The target is a DUF2493 domain-containing protein from Paenibacillus: MTTIAIFGSRHYPKLNLVVEYVKSLSDDTIVISRGTRGVDHVAHVTAHFRGLLSRQFPAKYNENGNSAIYLSNVQVVSEAEMLVAFWDGKSTGTLQTIEVGYQHEKPVTIYGPDGEILENPLLT

The starting binder is a nanobody (VHH) of 113 residues: DVQLVESGGGLVQPGGSLRLSCAASESIFRGFSMAWYRQGPGEQRELVAVIFYGGGTYYADSVKGRFTISRDNAKNMVYLLMSNLRPEDTAVYYCNRVGYDPWGQGTQVTVSS

Modelled complex:
Amino acid sequence: MTTIAIFGSRHYPKLNLVVEYVKSLSDDTIVISRGTRGVDHVAHVTAHFRGLLSRQFPAKYNENGNSAIYLSNVQVVSEAEMLVAFWDGKSTGTLQTIEVGYQHEKPVTIYGPDGEILENPLLT
Amino acid sequence: DVQLVESGGGLVQPGGSLRLSCAASESIFRGFSMAWYRQGPGEQRELVAVIFYGGGTYYADSVKGRFTISRDNAKNMVYLLMSNLRPEDTAVYYCNRVGYDPWGQGTQVTVSS
């Protein structure tokens, strides 16, 4: 069982790439996301369609107030063995999750807005 | 304690070059991705370039091919080499750990014919 965090920009321009990525995962993969719109939602739905386990850790503003986004990021990163980000080249929220991943010493793959690889932990 | 100091801005003619520098405290710099943002008059702050912790870079379409971000880990410095500058590049430029407070004062770049 491999646990992968898949997350990204709310307005990522090529959501079909997220679908194709999740479809390519092995059957023993668990998908984790922050539960936001866009990449996270598409990853969750595609994982369900494939019959993969998919867990979401959304920000809980009523319970955590001002810390809600940070705690959601920590939950996602702590549960994951590796991170895969689809970033539109603009959004700050996606970058913040990536940075939590680096702070927790997790491998991070980053896809840019055209699907180009901006970071690949296997090449570093 | 978080310290970010941008420098290297100035007045330059179209087609010119500038090199911006960002001095960051070790606690900001070590282990983090760094970015340059800019804010023109009456505009929202926009991302210009990122250098990720793993060494990968990304550039906004408006500056791709003209700007180069780099870092010197031994000196806790981030740089933005700006070439072939255009009037549209006029802005206050800020260095930051991608999306974290606080922000520095920035450095003004003015490209004027």

The site combines a helical face, bearing target Leu95, Gln96, Glu99, Tyr102 and Gln103, with strand residues Trp87 and Ile110 and loop residues including Leu118 and Glu119. The binder's CDR1 and CDR3 loops meet the helix, while CDR2 reaches across to the strands and loops.

All structures here are modeled, and every statement about binding is a prediction drawn from them, not a measurement. Each variant is compared with its parent, the best design so far. Numbering runs sequentially along each chain and follows no antibody scheme.

## Variant 1: Gly56→Gln

In CDR2, the backbone of Gly56 hydrogen-bonds to target Glu119. Gly56→Gln is predicted to render the binder far less potent than the parent, which is retained.

Gln56 only grazes target Leu118 and Glu119, and binder Phe52 loses its packing against both. A side chain here may unsettle the loop, and new contacts elsewhere, including a hydrogen bond from binder Tyr37 to target Thr92, apparently do not compensate.

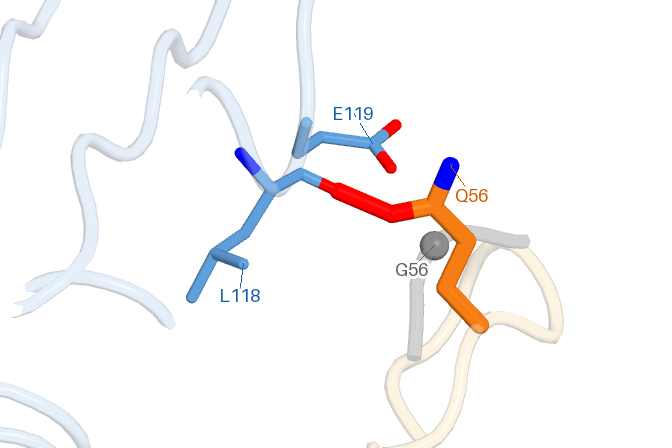
Gly56→Gln beside target Leu118 and Glu119, with the old residue in gray, the new in orange and the target's residues in blue. Dashes in these pictures mark polar contacts in a single prediction; the text follows the consensus of the predictions, so the two can differ.

## Variant 2: Gly31→Tyr and Tyr100→Phe

Gly31 in CDR1 brushes target Glu99 and Tyr102, and Tyr100 in CDR3 packs against target Glu99. The pair is expected to favor complex formation, and this variant becomes the parent.

Tyr31 makes only glancing contact with target Tyr102. Phe100 rests on target Gln96 as well as Glu99, and binder Phe32 also gains Glu99. Without its hydroxyl, the ring may sit better on the methylene groups of these polar side chains, although this comparison cannot separate the two mutations.

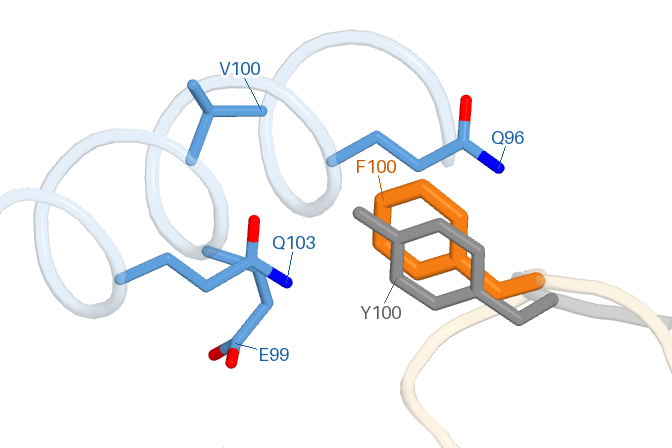
Tyr100→Phe with target Gln96, Glu99, Val100 and Gln103.

## Variant 3: Val98→Ile and Gly99→Phe

In CDR3, Val98 packs against target Leu95 and Glu99, and the backbone of Gly99 hydrogen-bonds to target Gln96. For binding, the two mutations are predicted to be very harmful, so neither is kept.

The model finds no reliable pose. Both mutations add bulk where the loop lies close to the helix, so crowding is plausible.

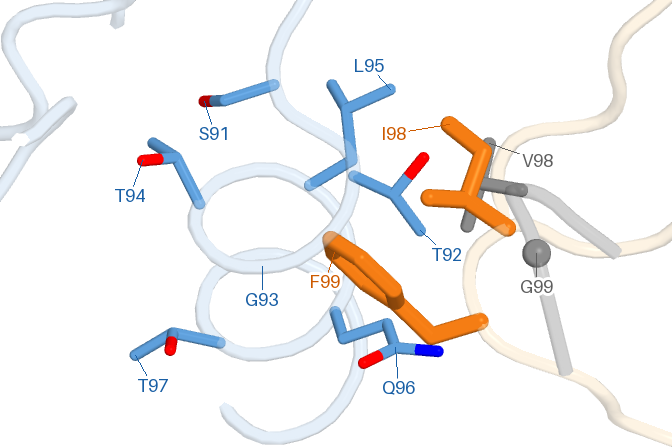
Val98→Ile and Gly99→Phe laid onto the parent's pose, with target residues Ser91 through Thr97.

## Variant 4: Gly56→Gln

The backbone of Gly56 still hydrogen-bonds to target Glu119, now in a parent carrying Tyr31 and Phe100. Relative to this parent, the Gly56→Gln variant is predicted to bind better, and it is carried forward.

Gln56 again only grazes target Leu118 and Glu119, and binder Phe52 again leaves both. Binder Gly54 also loses its hydrogen bond to Glu119. Meanwhile, binder Tyr37 hydrogen-bonds to target Thr92, and binder Arg97 forms a salt bridge with target Glu99. The local contacts do not explain the reversal from variant 1, and the effect seems to depend on the rest of the binder.

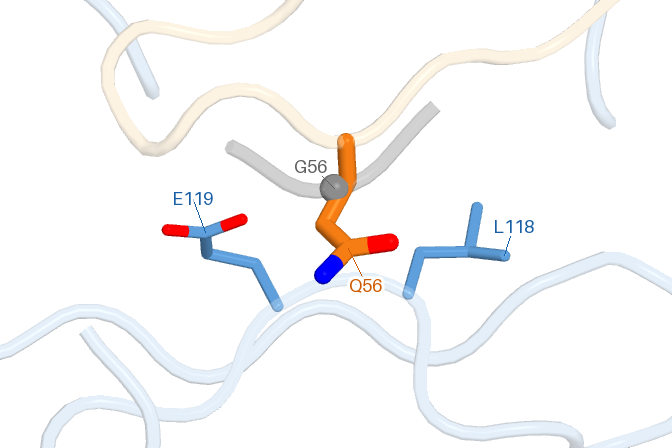
Gly56→Gln with target Leu118 and Glu119.

## Variant 5: Phe100→Tyr

Phe100 now packs against target Tyr70, Gln96 and Glu99. Restoring tyrosine is expected to make the binder much less potent, and the parent stands.

Tyr100 holds no stable contact. Hydrogen bonds from binder Ser33, Tyr37 and Gly99 to the helical face also disappear, though binder Phe52 regains target Leu118. This isolates the hydroxyl as a liability in this parent, perhaps because it is costly to desolvate or leaves the ring too little room.

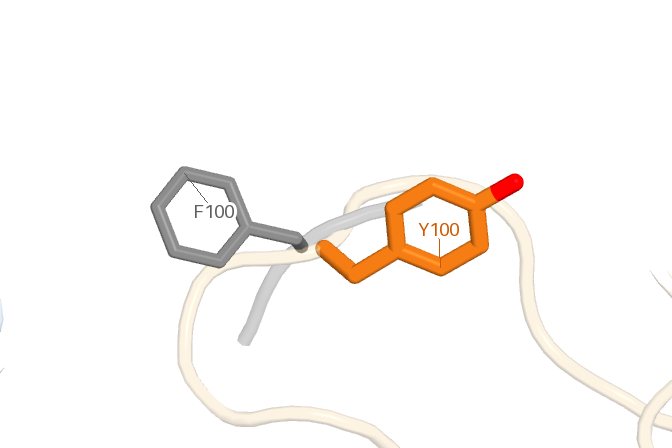
Phe100→Tyr with the parent laid onto the new pose, where no target residue is near enough to draw.

## Variant 6: Phe52→Trp and Gly54→Arg

In CDR2, Phe52 packs against target Trp87, Leu95 and Ile110, while Gly54 lightly touches target Glu119. As modeled, the two mutations leave complex formation about unaffected, and the parent is unchanged.

Trp52 keeps the hydrophobic contacts and adds target Tyr102 and Leu118. Arg54 lies against Tyr102 and forms a salt bridge with Glu119. The extra contacts bring no predicted gain, possibly because accommodating two large side chains has its own cost.

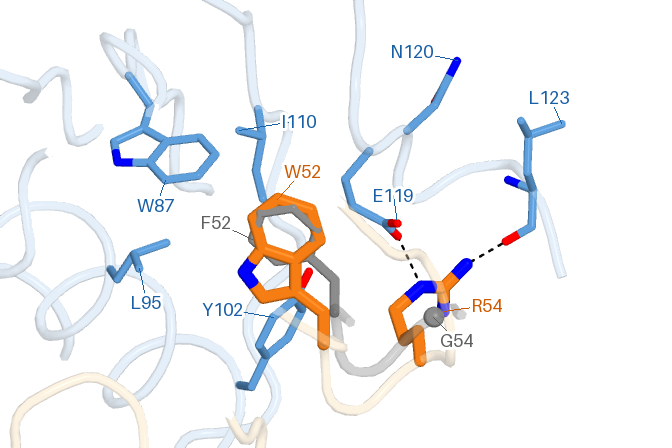
Phe52→Trp and Gly54→Arg with target residues including Trp87, Leu95, Tyr102, Ile110 and Glu119.

## Variant 7: Phe52→Ile and Phe100→His

Phe52 covers target Trp87, Leu95 and Ile110, and Phe100 covers target Tyr70, Gln96 and Glu99. Replacing both is predicted to be severely harmful to binding, and the variant is dropped.

No dependable pose emerges. Isoleucine lacks the broad face of an aromatic ring, and histidine is smaller and more polar than phenylalanine, so either could weaken the packing.

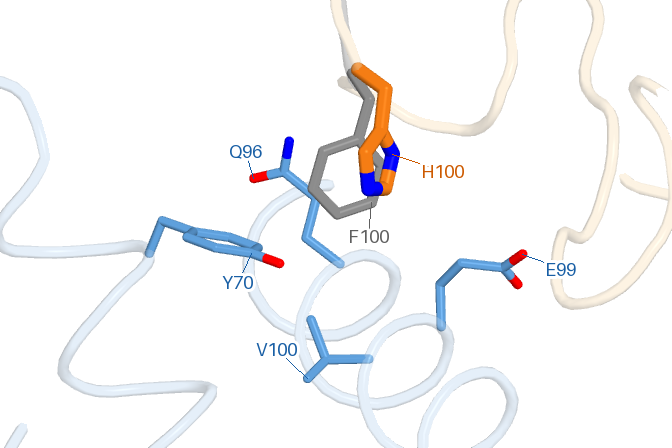
Phe100→His laid onto the parent's pose, with target Tyr70, Gln96, Glu99 and Val100.

## Variant 8: Tyr53→Val

Tyr53 in CDR2 packs against target Tyr102. The valine variant is expected to bind about as well as the parent, which stays in place.

Val53 maintains that contact, although binder Phe52 loses target Trp87. A small hydrophobic group appears sufficient against Tyr102.

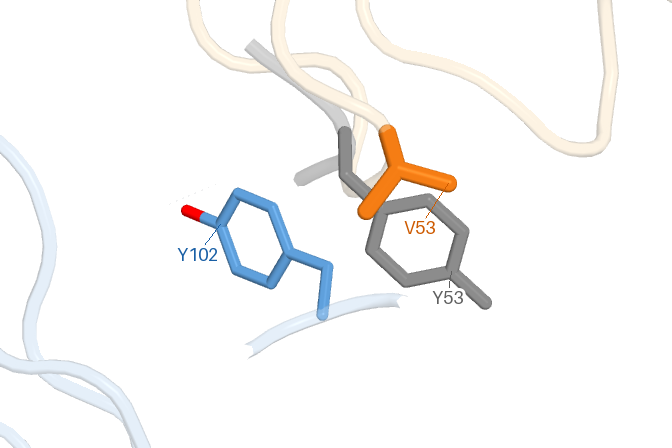
Tyr53→Val with target Tyr102.

## Variant 9: Val98→Ile

Val98 lies against target Leu95 and Glu99. On its own, Val98→Ile is predicted to leave the binder far less potent, so valine remains.

Ile98 touches only Leu95, and the salt bridge from binder Arg97 to target Glu99 is lost. A single extra methylene seems to disturb a close fit, which could also account for variant 3.

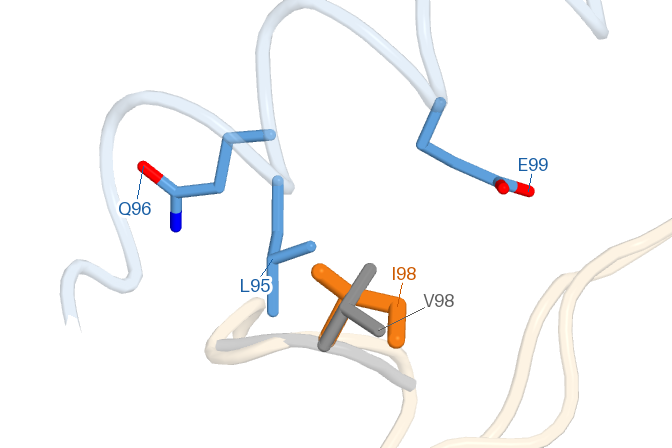
Val98→Ile with target Leu95, Gln96 and Glu99.

## Variant 10: Gly99→Arg and Phe100→Asn

The backbone of Gly99 hydrogen-bonds to target Gln96, and Phe100 packs against target Tyr70, Gln96 and Glu99. As modeled, these mutations strongly disfavor complex formation, and they are not retained.

The variant has no trustworthy pose. Arginine might seem to suit the nearby target Glu99, but it replaces a glycine that probably lets the backbone approach closely, while asparagine removes the ring. Their separate effects are unknown.

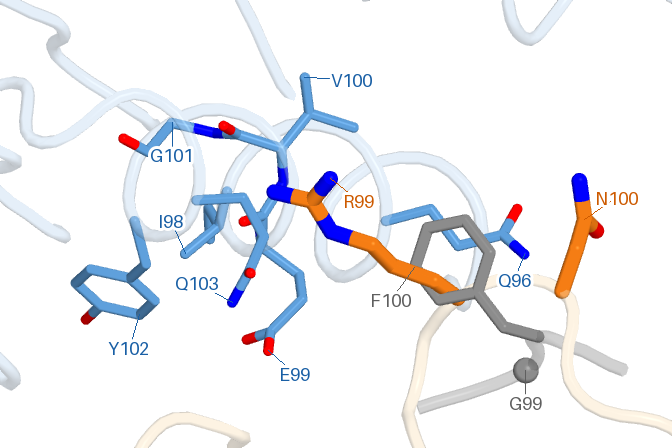
Gly99→Arg and Phe100→Asn laid onto the parent's pose, with target residues including Gln96, Glu99 and Gln103.

## Variant 11: Phe100→Ser

The ring of Phe100 spans target Tyr70, Gln96 and Glu99. For binding, Phe100→Ser is predicted to be highly detrimental, and the parent is kept.

Ser100 makes no persistent contact, and the pose shifts. Binder Tyr31 settles on target Tyr102 and Gln103, and binder Phe52 on target Ile98, but binder Ser33 and Tyr37 lose their hydrogen bonds. With variant 5, this suggests that a nonpolar ring here helps hold the whole binder in register.

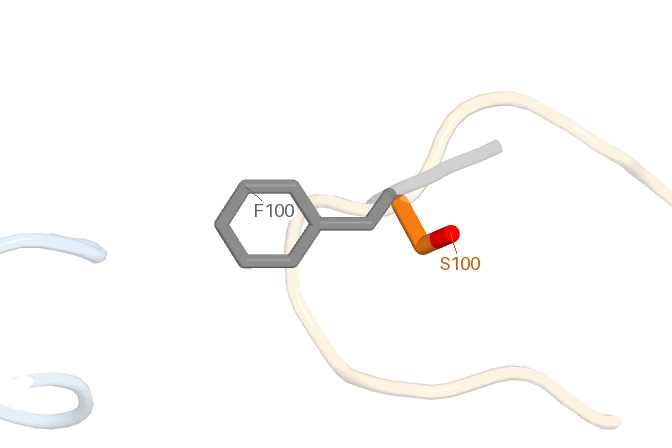
Phe100→Ser with the parent laid onto the new pose, where no target residue lies close enough to appear.

## Variant 12: Gln56→Glu and Val98→Tyr

Gln56 grazes target Leu118 and Glu119, and Val98 packs against target Leu95 and Glu99. Relative to the parent, this variant is expected to bind much worse and is set aside.

The model cannot place it with confidence. Glu56 would bring negative charge near target Glu119, and Tyr98 would add bulk where even isoleucine fits poorly. Either or both may be responsible.

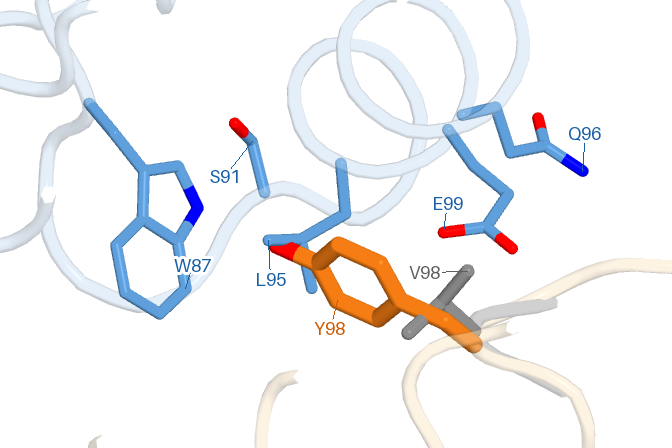
Val98→Tyr laid onto the parent's pose, with target Trp87, Ser91, Leu95, Gln96 and Glu99.

## Variant 13: Tyr53→Val and Gly54→Arg

Tyr53 rests on target Tyr102, and Gly54 just reaches target Glu119. Together the mutations are predicted to render the binder more potent, and this variant becomes the parent.

Val53 keeps the Tyr102 contact. Arg54 packs against target Glu119, forms a salt bridge with it and hydrogen-bonds to the backbone of target Leu123. Binder Phe52 loses target Trp87, and binder Arg97 loses its salt bridge. Since Val53 alone is neutral, the predicted gain points to arginine, whose guanidinium suits both a carboxylate and a backbone carbonyl. Variant 6 shows no such gain, so Arg54 may need the room left by smaller neighbors.

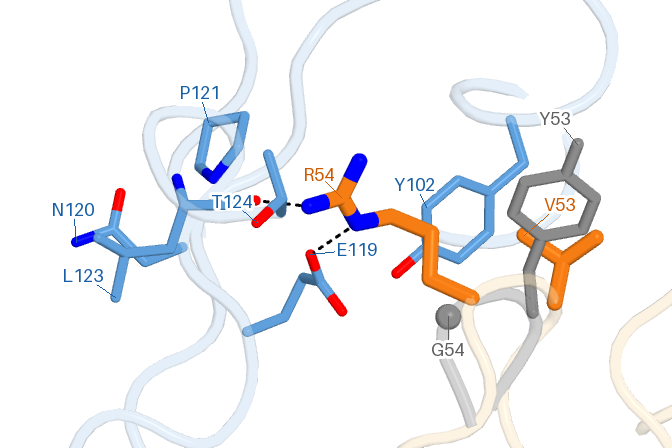
Tyr53→Val and Gly54→Arg with target residues including Tyr102, Glu119 and Leu123.

## Variant 14: Tyr31→His and Phe32→Tyr

In CDR1, the backbone of Tyr31 now hydrogen-bonds to target Gln103, and Phe32 packs against the same residue. The pair is expected to leave complex formation essentially unchanged, and the parent stands.

His31 and Tyr32 reproduce both contacts. This is reasonable, since a backbone bond needs no particular side chain and position 32 remains aromatic.

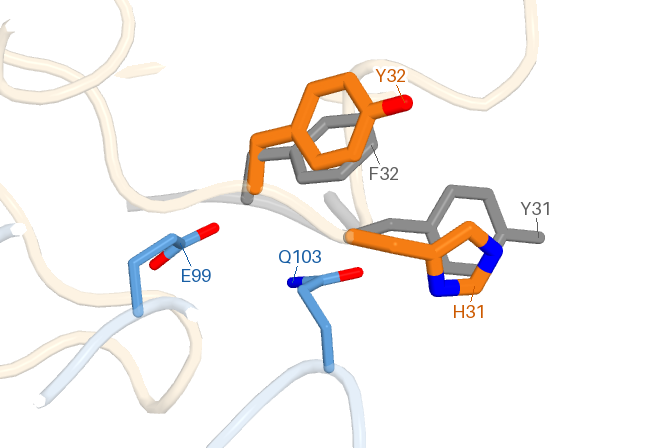
Tyr31→His and Phe32→Tyr with target Glu99 and Gln103.

## Variant 15: Arg97→Gly

Arg97 in CDR3 now makes only marginal contact with target Glu99. Arg97→Gly is predicted to do great harm to binding, so arginine stays.

Gly97 has no lasting target contact. Binder Tyr37 loses its hydrogen bond to target Thr92, and binder Gly99 and Phe100 both release target Gln96, although binder Arg54 gains target Tyr102. Arg97 probably supports the shape of CDR3, which a flexible glycine would loosen.

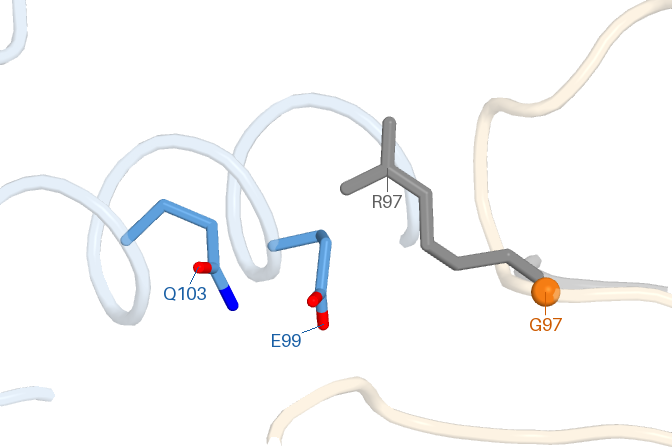
Arg97→Gly with target Glu99 and Gln103.

## Variant 16: Phe32→Asp and Arg54→Pro

Phe32 packs against target Gln103, and Arg54 engages target Glu119 and the backbone of Leu123. Relative to the parent, this variant is expected to bind far worse, and neither mutation is kept.

No credible pose is found. Aspartate replaces a ring with negative charge near target Glu99, while proline removes the salt bridge and constrains CDR2. The loss cannot be assigned to either alone.

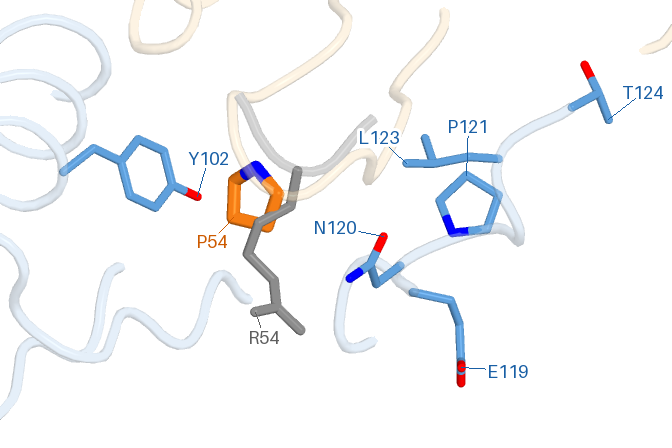
Arg54→Pro laid onto the parent's pose, with target residues including Tyr102, Glu119 and Leu123.

## What the target asks of a binder

The best design is variant 13, which carries Gly31→Tyr, Tyr53→Val, Gly54→Arg, Gly56→Gln and Tyr100→Phe. Its interface is modeled with confidence, and it is predicted to bind far better than the starting nanobody.

Its sequence is: DVQLVESGGGLVQPGGSLRLSCAASESIFRYFSMAWYRQGPGEQRELVAVIFVRGQTYYADSVKGRFTISRDNAKNMVYLLMSNLRPEDTAVYYCNRVGFDPWGQGTQVTVSS

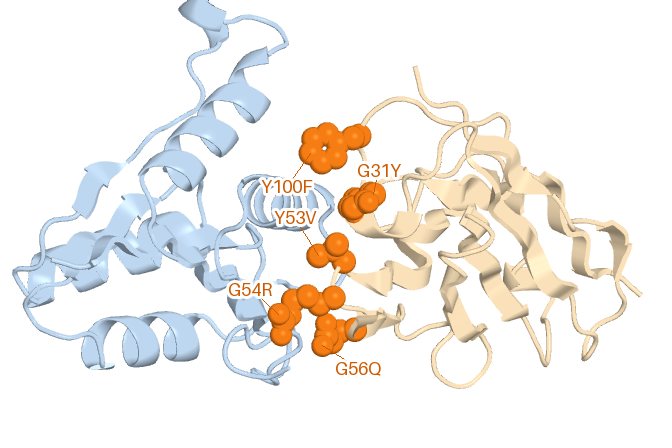
The final complex, with the target in pale blue, the binder in pale orange and side chains that differ from the start as orange spheres.

Against the helical face, the predictions favor a closely fitted CDR3. Binder Val98 packs on target Leu95 and Glu99, Gly99 offers its backbone to target Gln96, and Phe100 covers target Tyr70, Gln96 and Glu99, with Arg97 apparently supporting the loop. Binder Ser33 and Tyr37 add hydrogen bonds to target Glu99 and Thr92, respectively.

The hydrophobic patch around target Trp87, Leu95, Ile110 and Leu118 is met by binder Leu47, Phe52 and Tyr58, though of these only position 52 is varied. Near target Glu119, the predictions favor Arg54 beside a compact Val53. Gln56 is predicted to help only in the parent carrying Tyr31 and Phe100, and positions 31 and 32 tolerate the ring exchanges tried.

The predictions disfavor extra bulk at binder position 98, tyrosine or serine at 100, and glycine at 97. More tentatively, since the evidence comes from paired mutations, they argue against large side chains at 99, loss of the ring at 52, proline at 54, and acidic residues at 32 or 56, near the target's glutamates.